# Designing a minibinder for a redoxin domain-containing protein

The target is a redoxin domain-containing protein from Pseudomonadota.

Target sequence: MIKHNKPVTRHHLTALLLVLCTWLAGCGEQRFQAPMAQDFDLPLLDGSGSVRLSDLRGEVVYLSFWASWCIPCRQEMPHLQALWEEHRDQGFQVIGINVDDDPEAAMAFAREHGIEFPLVRDADRSVSKLYRVAGYPSHYIVGRDGRVHFSALGFTEDDALAVTVEVQTLLRGSADGAN

Starting binder: MIFTRSQLFKELYKIAKEKLKKYPDLDYEDEDLIEEVADEAMEELEELGIEYDYELPYNYPKERFKRIIRYLVAQ

Predicted complex (target, then binder):
């Protein structure tokens, strides 16, 4: 009698594979958890108050590090303004973190481009340094959980869809840290 | 070859669209199936052998696939 193919072997193989998958997943792949955004408290450009990032917990927050002399920031700002207008009533915030030496240059830029979302001043660039900003524009998309889920240096026309995908999906997500 | 951020996004988006053709009734809230589709998309990305300068942990490709998939099914 030579035919002994036991189907019960699949149950043992399945159990072994589950154990191996648990070990391999734990050993060979880091479980993803987005890092917490570094907190800050920065004055508004218009002098009317300040913005503390941790006070925005529960909202999706787009942080844009920019300067008035930054030519690619001119491409980013219209997309951000439109995206903010579309989603602000869904818990979407945009914070423009300005690094100009001259705050009047920053305000002139904002007026020229019709920017209505909050603009804050990082006069000593301490927050830019904390975020390791290497160039402008730089942006960070903070989920409702206060964690950074996306970041990029630079902005081109091709980035508009990528940003829209991240923002709209994060807006549908939970604030419980499941993202 | 090292992909730019834009080239990488276009490739991720293309892969996700192609995988979704097999799941025409995927529910936006079906987390288990979204995870499965994202795993299939990750396998294809890895088989392409594309190198990219991704600023992990912010831009983890599997989490990006899940967001792209949810975006596409919500349209």
């Amino acid at each position: 009698m030579i035919k002994h193919n036991k189907p019960v072997t699949r149950h043992h193989l399945t159990a072994l594979l589950l154990v191996l998958c648990t070990w391999l997943a734990g050993c060979g792949e880091q479980r993803f958890q987005a890092p917490m955004a570094q907190d800050f408290d920065l004055p508004l450009l218009d002098g009317s108050g300040s913005v503390r990032l941790s006070d925005l917990r529960g909202e999706v927050v787009y942080l844009s590090f920019w300067a008035s002399w930054c030519i690619p920031c001119r491409q980013e700002m219209p997309h951000l303004q439109a995206l903010w207008e579309e989603h602000r009533d869904q818990g979407f915030q945009v914070i423009g973190i300005n690094v100009d030496d001259d705050p009047e240059a920053a305000m002139a830029f904002a007026r020229e481009h019709g920017i209505e979302f909050p603009l804050v001043r990082d006069a000593d660039r301490s927050v830019s340094k904390l975020y390791r900003v290497a160039g402008y524009p730089s942006h960070y998309i903070v989920g409702r959980d206060g964690r950074v889920h996306f970041s990029a240096l630079g902005f081109t026309e091709d980035d508009a869809l990528a940003v829209t995908v991240e923002v709209q999906t994060l807006l549908r997500g939970s604030a419980d840290g499941a993202n | 070859m090292i992909f730019t951020r834009s080239q990488l996004f276009k490739e991720l988006y293309k892969i996700a669209k192609e995988k979704l053709k097999k799941y025409p009734d995927l529910d936006y809230e079906d987390e288990d199936l979204i995870e499965e589709v994202a795993d299939e998309a990750m396998e294809e990305l890895e088989e392409l052998g594309i190198e990219y300068d991704y600023e992990l942990p912010y831009n983890y490709p599997k989490e990006r696939f899940k967001r792209i998939i949810r975006y596409l099914v919500a349209q």

Every structure and every effect on binding described here is a computer prediction, not a measurement.

## Arg5Gln + Lys17Glu + Arg70Lys

Do these changes to the binder raise, lower or preserve binding? They are predicted to raise it, and the variant becomes the running best.

In the first helix, Gln5 still touches target Ala152 but gives up arginine's salt bridge to Asp159 and its hydrogen bonds to the target backbone. Glu17 has no lasting contact. In the third helix, Lys70 stays against target Thr169 and adds a hydrogen bond to the backbone of Asn179. Binder Phe9 also reaches target Val165. No single change can take the credit.

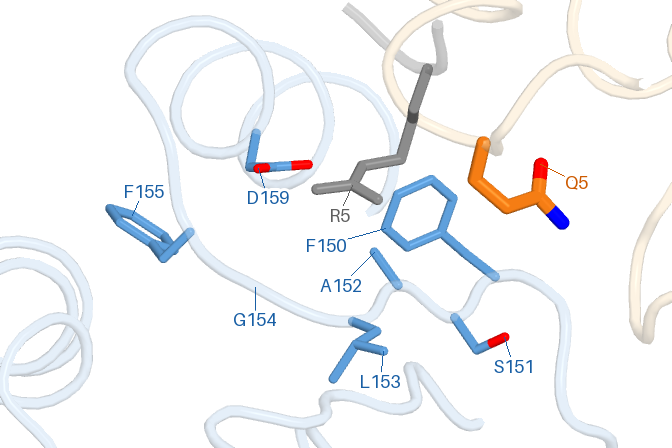
Arg5Gln near target Ala152 and Asp159, with the old side chain gray, the new one orange and target residues blue. Only one of the repeated predictions is pictured each time, with dashes for its possible hydrogen bonds; the text follows the consensus of the predictions, so the two can differ.

## Tyr58Met + Arg67Gln + Ala74Asp

What happens to binding in this variant? It likely falls sharply, and no reliable complex emerges.

In the running best, the loop residue Tyr58 lies against target Pro35, Tyr140, Val148, Phe150 and Ser151. Binder Arg67 forms a salt bridge with target Glu166 and a hydrogen bond to the His149 backbone, while Ala74 only grazes target Arg172. Losing the ring and the positive charge together is a plausible cause.

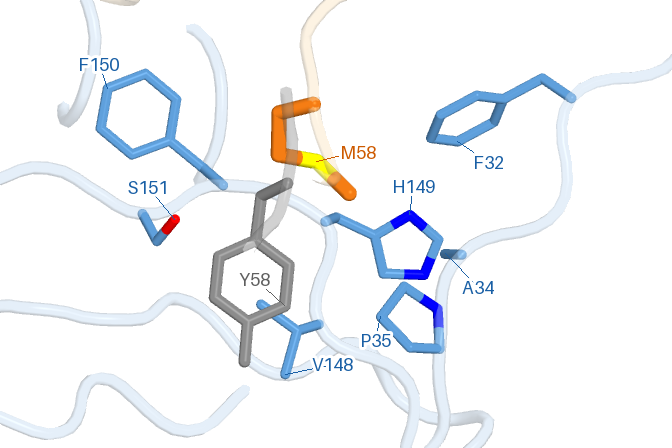
Tyr58Met beside target Pro35, Val148 and Phe150.

## Gln5Arg + Lys70Arg + Val73Ala

Can these changes be regarded as beneficial? No, they are predicted to be strongly detrimental.

Arg5 recovers the salt bridge to target Asp159, Arg70 hydrogen-bonds to target Asn179, and position 73 stays off the interface. However, binder Tyr58 loses target Tyr140, and binder Arg67 loses Leu170. An added salt bridge does not guarantee a better design.

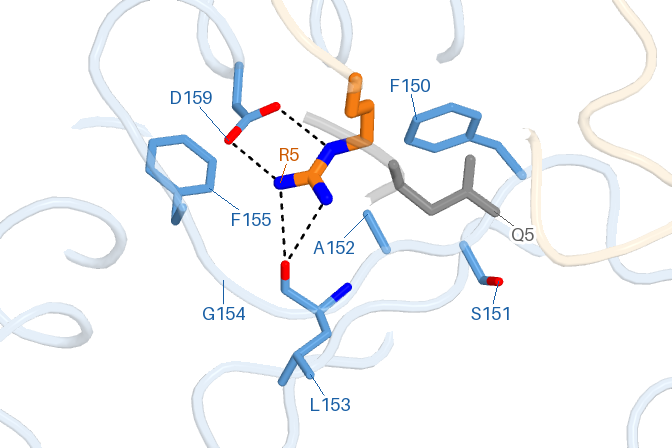
Gln5Arg near target Ala152, Leu153 and Asp159.

## Tyr13Leu + Gln75Ile

Does this pair damage binding? It does; predicted binding suffers.

Binder Tyr13 rests on target Leu161, which the shorter leucine hardly reaches. Position 75, at the binder's end, holds no contact either way, so reduced cover of Leu161 is the likelier explanation.

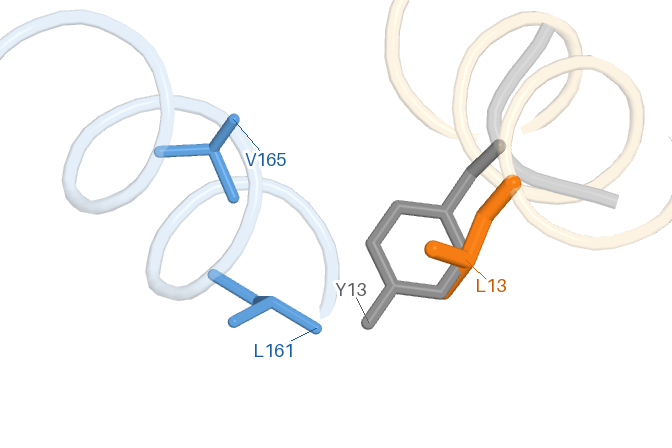
Tyr13Leu beside target Leu161 and Val165.

## Tyr28Arg + Glu63Asp + Arg64Tyr

Is binding raised, lowered or preserved by these changes? It is predicted to be much lower, with no dependable binding arrangement.

Beforehand, binder Arg64 lies on target Phe150 and pairs with Glu166, a salt bridge that tyrosine cannot make. Binder Glu63 touches target Phe32, and Tyr28 brushes target Arg172, where another arginine might be repelled. Any of these could contribute.

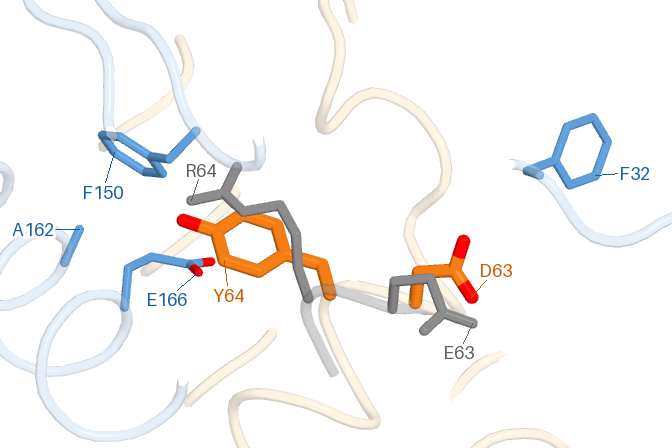
Arg64Tyr and Glu63Asp near target Phe32, Phe150 and Glu166.

## Phe9Lys + Arg67Ser

How does binding respond to this pair? It likely drops steeply, and the binder cannot be placed with confidence.

Binder Phe9 covers target Leu161, Ala162 and Val165, a nonpolar helix face poorly suited to a charged lysine. Serine at 67 has neither arginine's reach nor its charge for target Glu166.

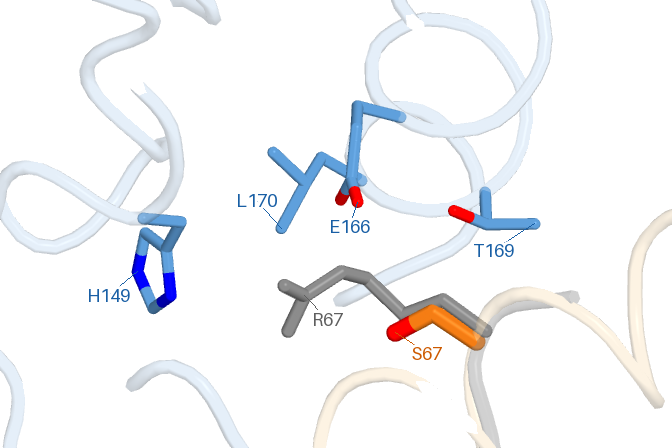
Arg67Ser overlaid on the earlier design's pose, near target His149, Glu166, Thr169 and Leu170.

## Tyr58Gln + Arg67Met + Ile68Lys

Do these changes help the binder engage the target? No, the prediction is much worse and yields no credible complex.

Glutamine removes the ring at 58. Methionine at 67 is long but cannot form the salt bridge to target Glu166. Lys68 introduces charge where isoleucine just reached nonpolar target Val165. Their separate costs are unknown.

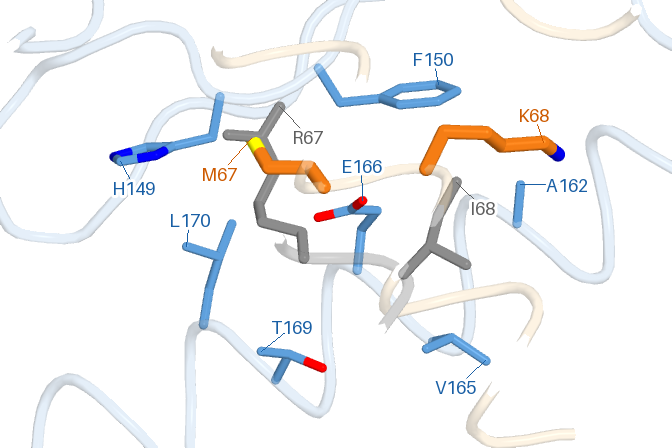
Arg67Met and Ile68Lys near target His149, Val165 and Glu166.

## Glu31Leu + Tyr58Trp + Lys70Asn

Is binding harmed in this variant? It is; the model predicts a decline.

Trp58 keeps target Pro35, Val148 and Phe150 and adds His149, but loses Tyr140 and Ser151, so the larger ring may fit less well. Asn70 drops the hydrogen bond to target Asn179, and Leu31 loses glutamate's faint contact with that same residue.

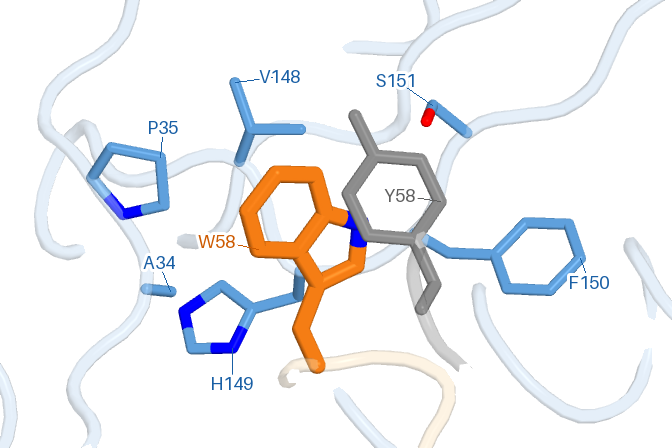
Tyr58Trp near target Pro35, Val148, His149 and Phe150, with the old binder overlaid on the new pose.

## Val73Ile

Does Val73Ile raise, lower or preserve binding? It raises predicted binding and is carried into the running best.

Neither side chain at this third-helix position holds a contact with the target, so the contacts do not explain the gain. The extra carbon might improve packing within the binder.

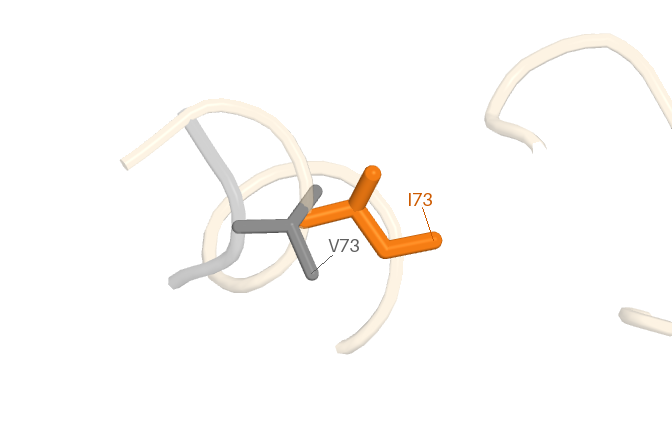
Val73Ile, with no target residue close enough to be drawn.

## Tyr54Pro

What happens to binding in the Tyr54Pro variant? It likely stays about the same, and the running best keeps tyrosine.

This loop position makes no sustained target contact in either form. The loop appears to tolerate proline's restricted backbone.

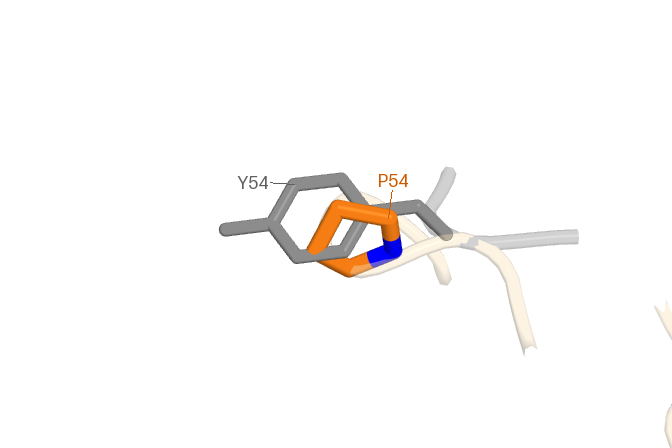
Tyr54Pro, with no target residue near enough to show.

## Asp32Glu + Tyr71Met

Can this pair be considered beneficial? No, it is expected to be highly detrimental.

Binder position 32, in the second helix, stays clear of the target. Met71 touches target Val165 just as tyrosine does, so the contacts leave the drop unexplained. A broad, rigid ring may cover this spot better than a flexible chain.

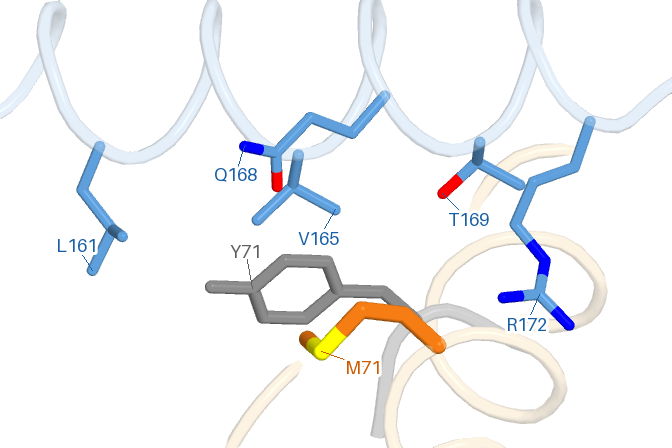
Tyr71Met near target Leu161, Val165 and Gln168.

## Glu63Tyr + Tyr71His

Do these changes damage binding? They do; modelled binding suffers badly.

Tyr63 still meets target Phe32 and His71 still meets target Val165, but the binder shifts. Its hydrogen bonds to target Ser151 pass from Gln5 and Pro57 to Tyr58 and Asn59, and Tyr58 leaves target Tyr140. Histidine's smaller, more polar ring may be a poor substitute, though position 63 could share the blame.

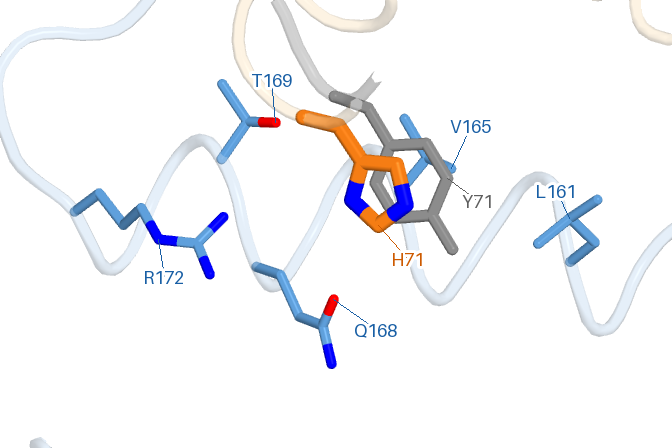
Tyr71His near target Leu161, Val165 and Gln168.

## Ala41Thr + Leu48Lys

Is binding raised, lowered or preserved by this pair? It is raised in the prediction, and both changes join the running best.

Both positions lie in the second helix, without lasting target contacts. Elsewhere, binder Tyr60 gains target His149, while binder Ser6 loses a hydrogen bond to target Asp159. Any benefit is presumably indirect.

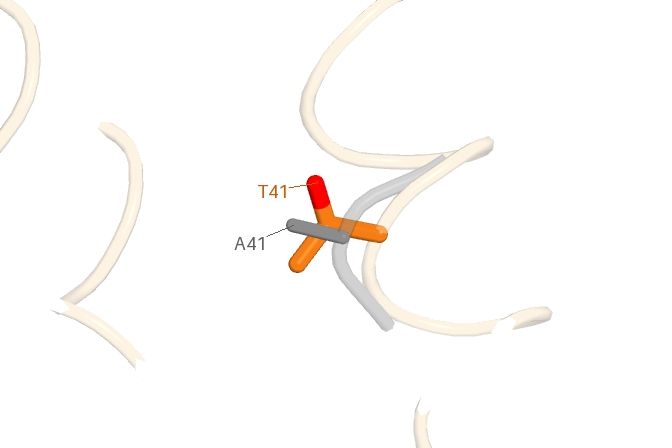
Ala41Thr, with no target residue within drawing range.

## Phe9Leu + Tyr28Phe + Ala74Val

What becomes of binding in this variant? It likely goes down a long way.

Leu9 keeps target Ala162 and touches Asp158, but loses Leu161 and Val165. Phe28 adds target Thr169 to its contact with Arg172, and Val74 settles against Arg172 too. These gains apparently cannot offset the losses, most plausibly the uncovered nonpolar patch.

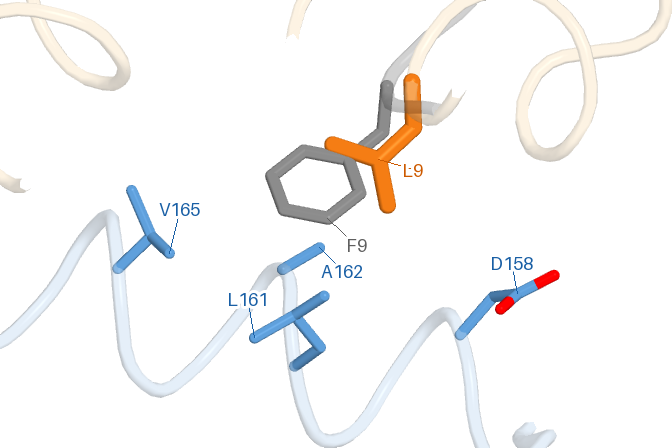
Phe9Leu beside target Asp158, Leu161, Ala162 and Val165.

## Glu55Asp

Is Glu55Asp beneficial for engaging the target? No, it is predicted to be detrimental.

Neither acid holds a target contact, yet the surrounding loop's contacts change. Binder Pro57 and Gln5 lose their hydrogen bonds to target Ser151, Asn59 gains one, and Tyr60 leaves target His149. The shorter side chain may alter the loop's preferred shape.

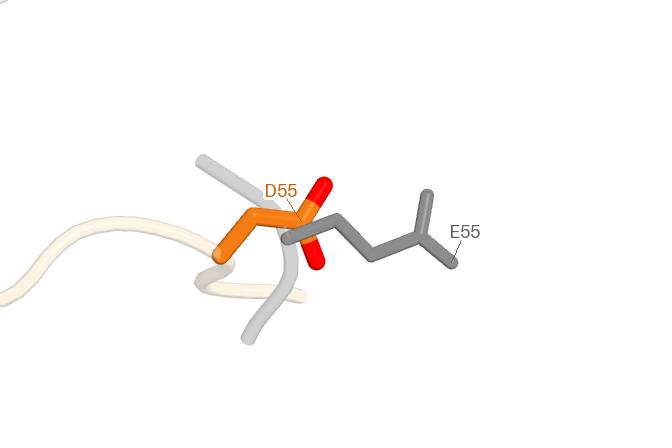
Glu55Asp, with no target residue close enough to appear.

## Phe9Leu + Tyr28Phe

Does this pair hurt binding? It does; predicted binding suffers greatly, and no trustworthy complex forms.

The changes remove the ring lying on target Leu161, Ala162 and Val165, and the hydroxyl of the tyrosine beside target Arg172. The earlier drop with this pair therefore does not require Ala74Val.

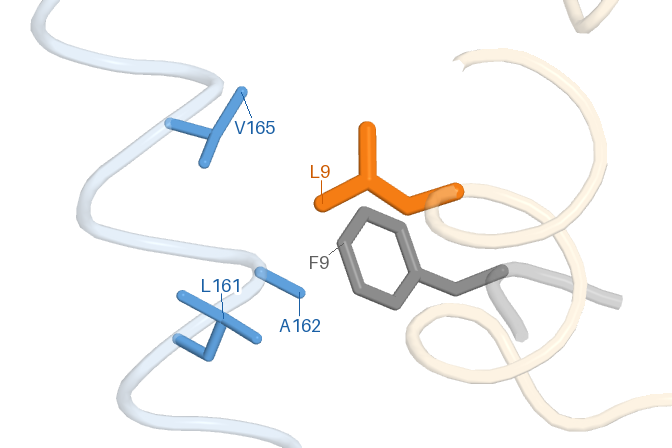
Phe9Leu beside target Leu161, Ala162 and Val165.

## Tyr28Trp + Tyr54Pro

Do these changes raise, lower or preserve binding? They are predicted to raise it, giving a new running best.

Trp28 spans target Thr169 and Arg172, where tyrosine met only Arg172, and binder Ile68 now packs against target Val165. Pro54 only skims target Met1. Since proline alone made little difference earlier, tryptophan is the likelier contributor. Phenylalanine reaches the same target residues in a poorer variant, so any advantage may lie in tryptophan's broader surface.

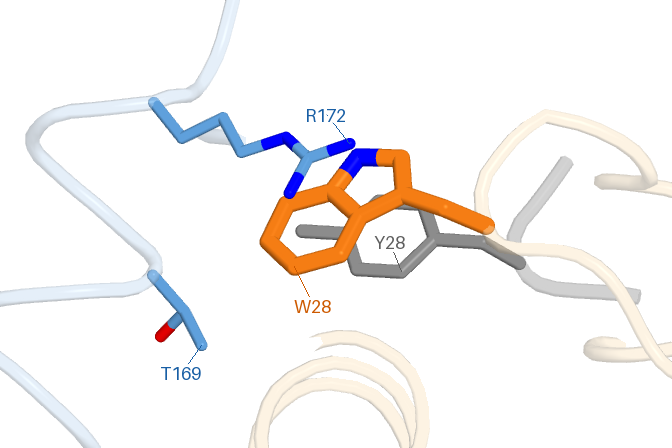
Tyr28Trp beside target Thr169 and Arg172.

## Phe9Leu + Tyr52Phe + Glu63Lys

What happens to binding with these changes? It likely plunges, leaving no convincing placement of the binder.

Binder Tyr52 has no steady target contact to lose, and Lys63 reverses the charge beside target Phe32. Phe9Leu again removes the ring from the nonpolar patch. It is common to several large drops, which implicates it, although it is never tried alone.

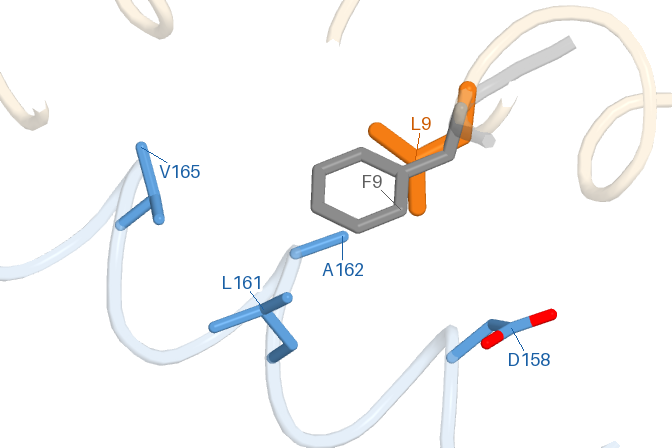
Phe9Leu near target Asp158, Leu161, Ala162 and Val165.

## What this target wants from a binder

The best design overall carries Arg5Gln + Lys17Glu + Tyr28Trp + Ala41Thr + Leu48Lys + Tyr54Pro + Arg70Lys + Val73Ile. It is predicted to bind far better than the start, with a confidently modelled interface.

Final binder: MIFTQSQLFKELYKIAEEKLKKYPDLDWEDEDLIEEVADETMEELEEKGIEYDPELPYNYPKERFKRIIKYLIAQ

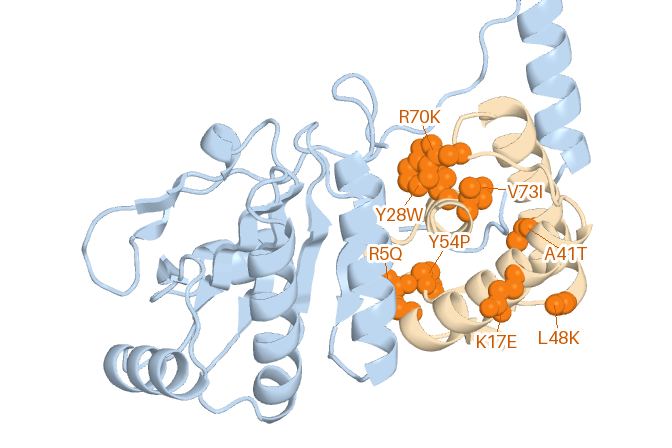
The final complex, with the target pale blue, the binder pale orange and side chains that differ from the start as orange spheres.

The predictions favor aromatic cover of the target helix bearing Leu161, Ala162 and Val165, supplied by binder Phe9, Tyr13 and Tyr71 with help from Ile68. Further along that helix, they favor the broad ring of binder Trp28 against Thr169 and Arg172. On the neighboring target surface around Pro35, Val148 and Phe150, tyrosine at binder position 58 fares best.

They also favor positive charge facing the target's acids: binder Arg64 and Arg67 pair with Glu166, and Lys10 with Asp158. Binder Gln5 and the Pro57 backbone hydrogen-bond to target Ser151, while binder Tyr60 and Glu63 rest on target Phe32. Away from the interface, Ile73 and the Thr41 and Lys48 pair are favored for reasons the contacts do not reveal.

The predictions argue against replacing the rings at 9, 13, 58 or 71, removing the charge at 64 or 67, altering Glu63, or shortening Glu55. Only the last of these is tested alone, so the others rest on combined changes.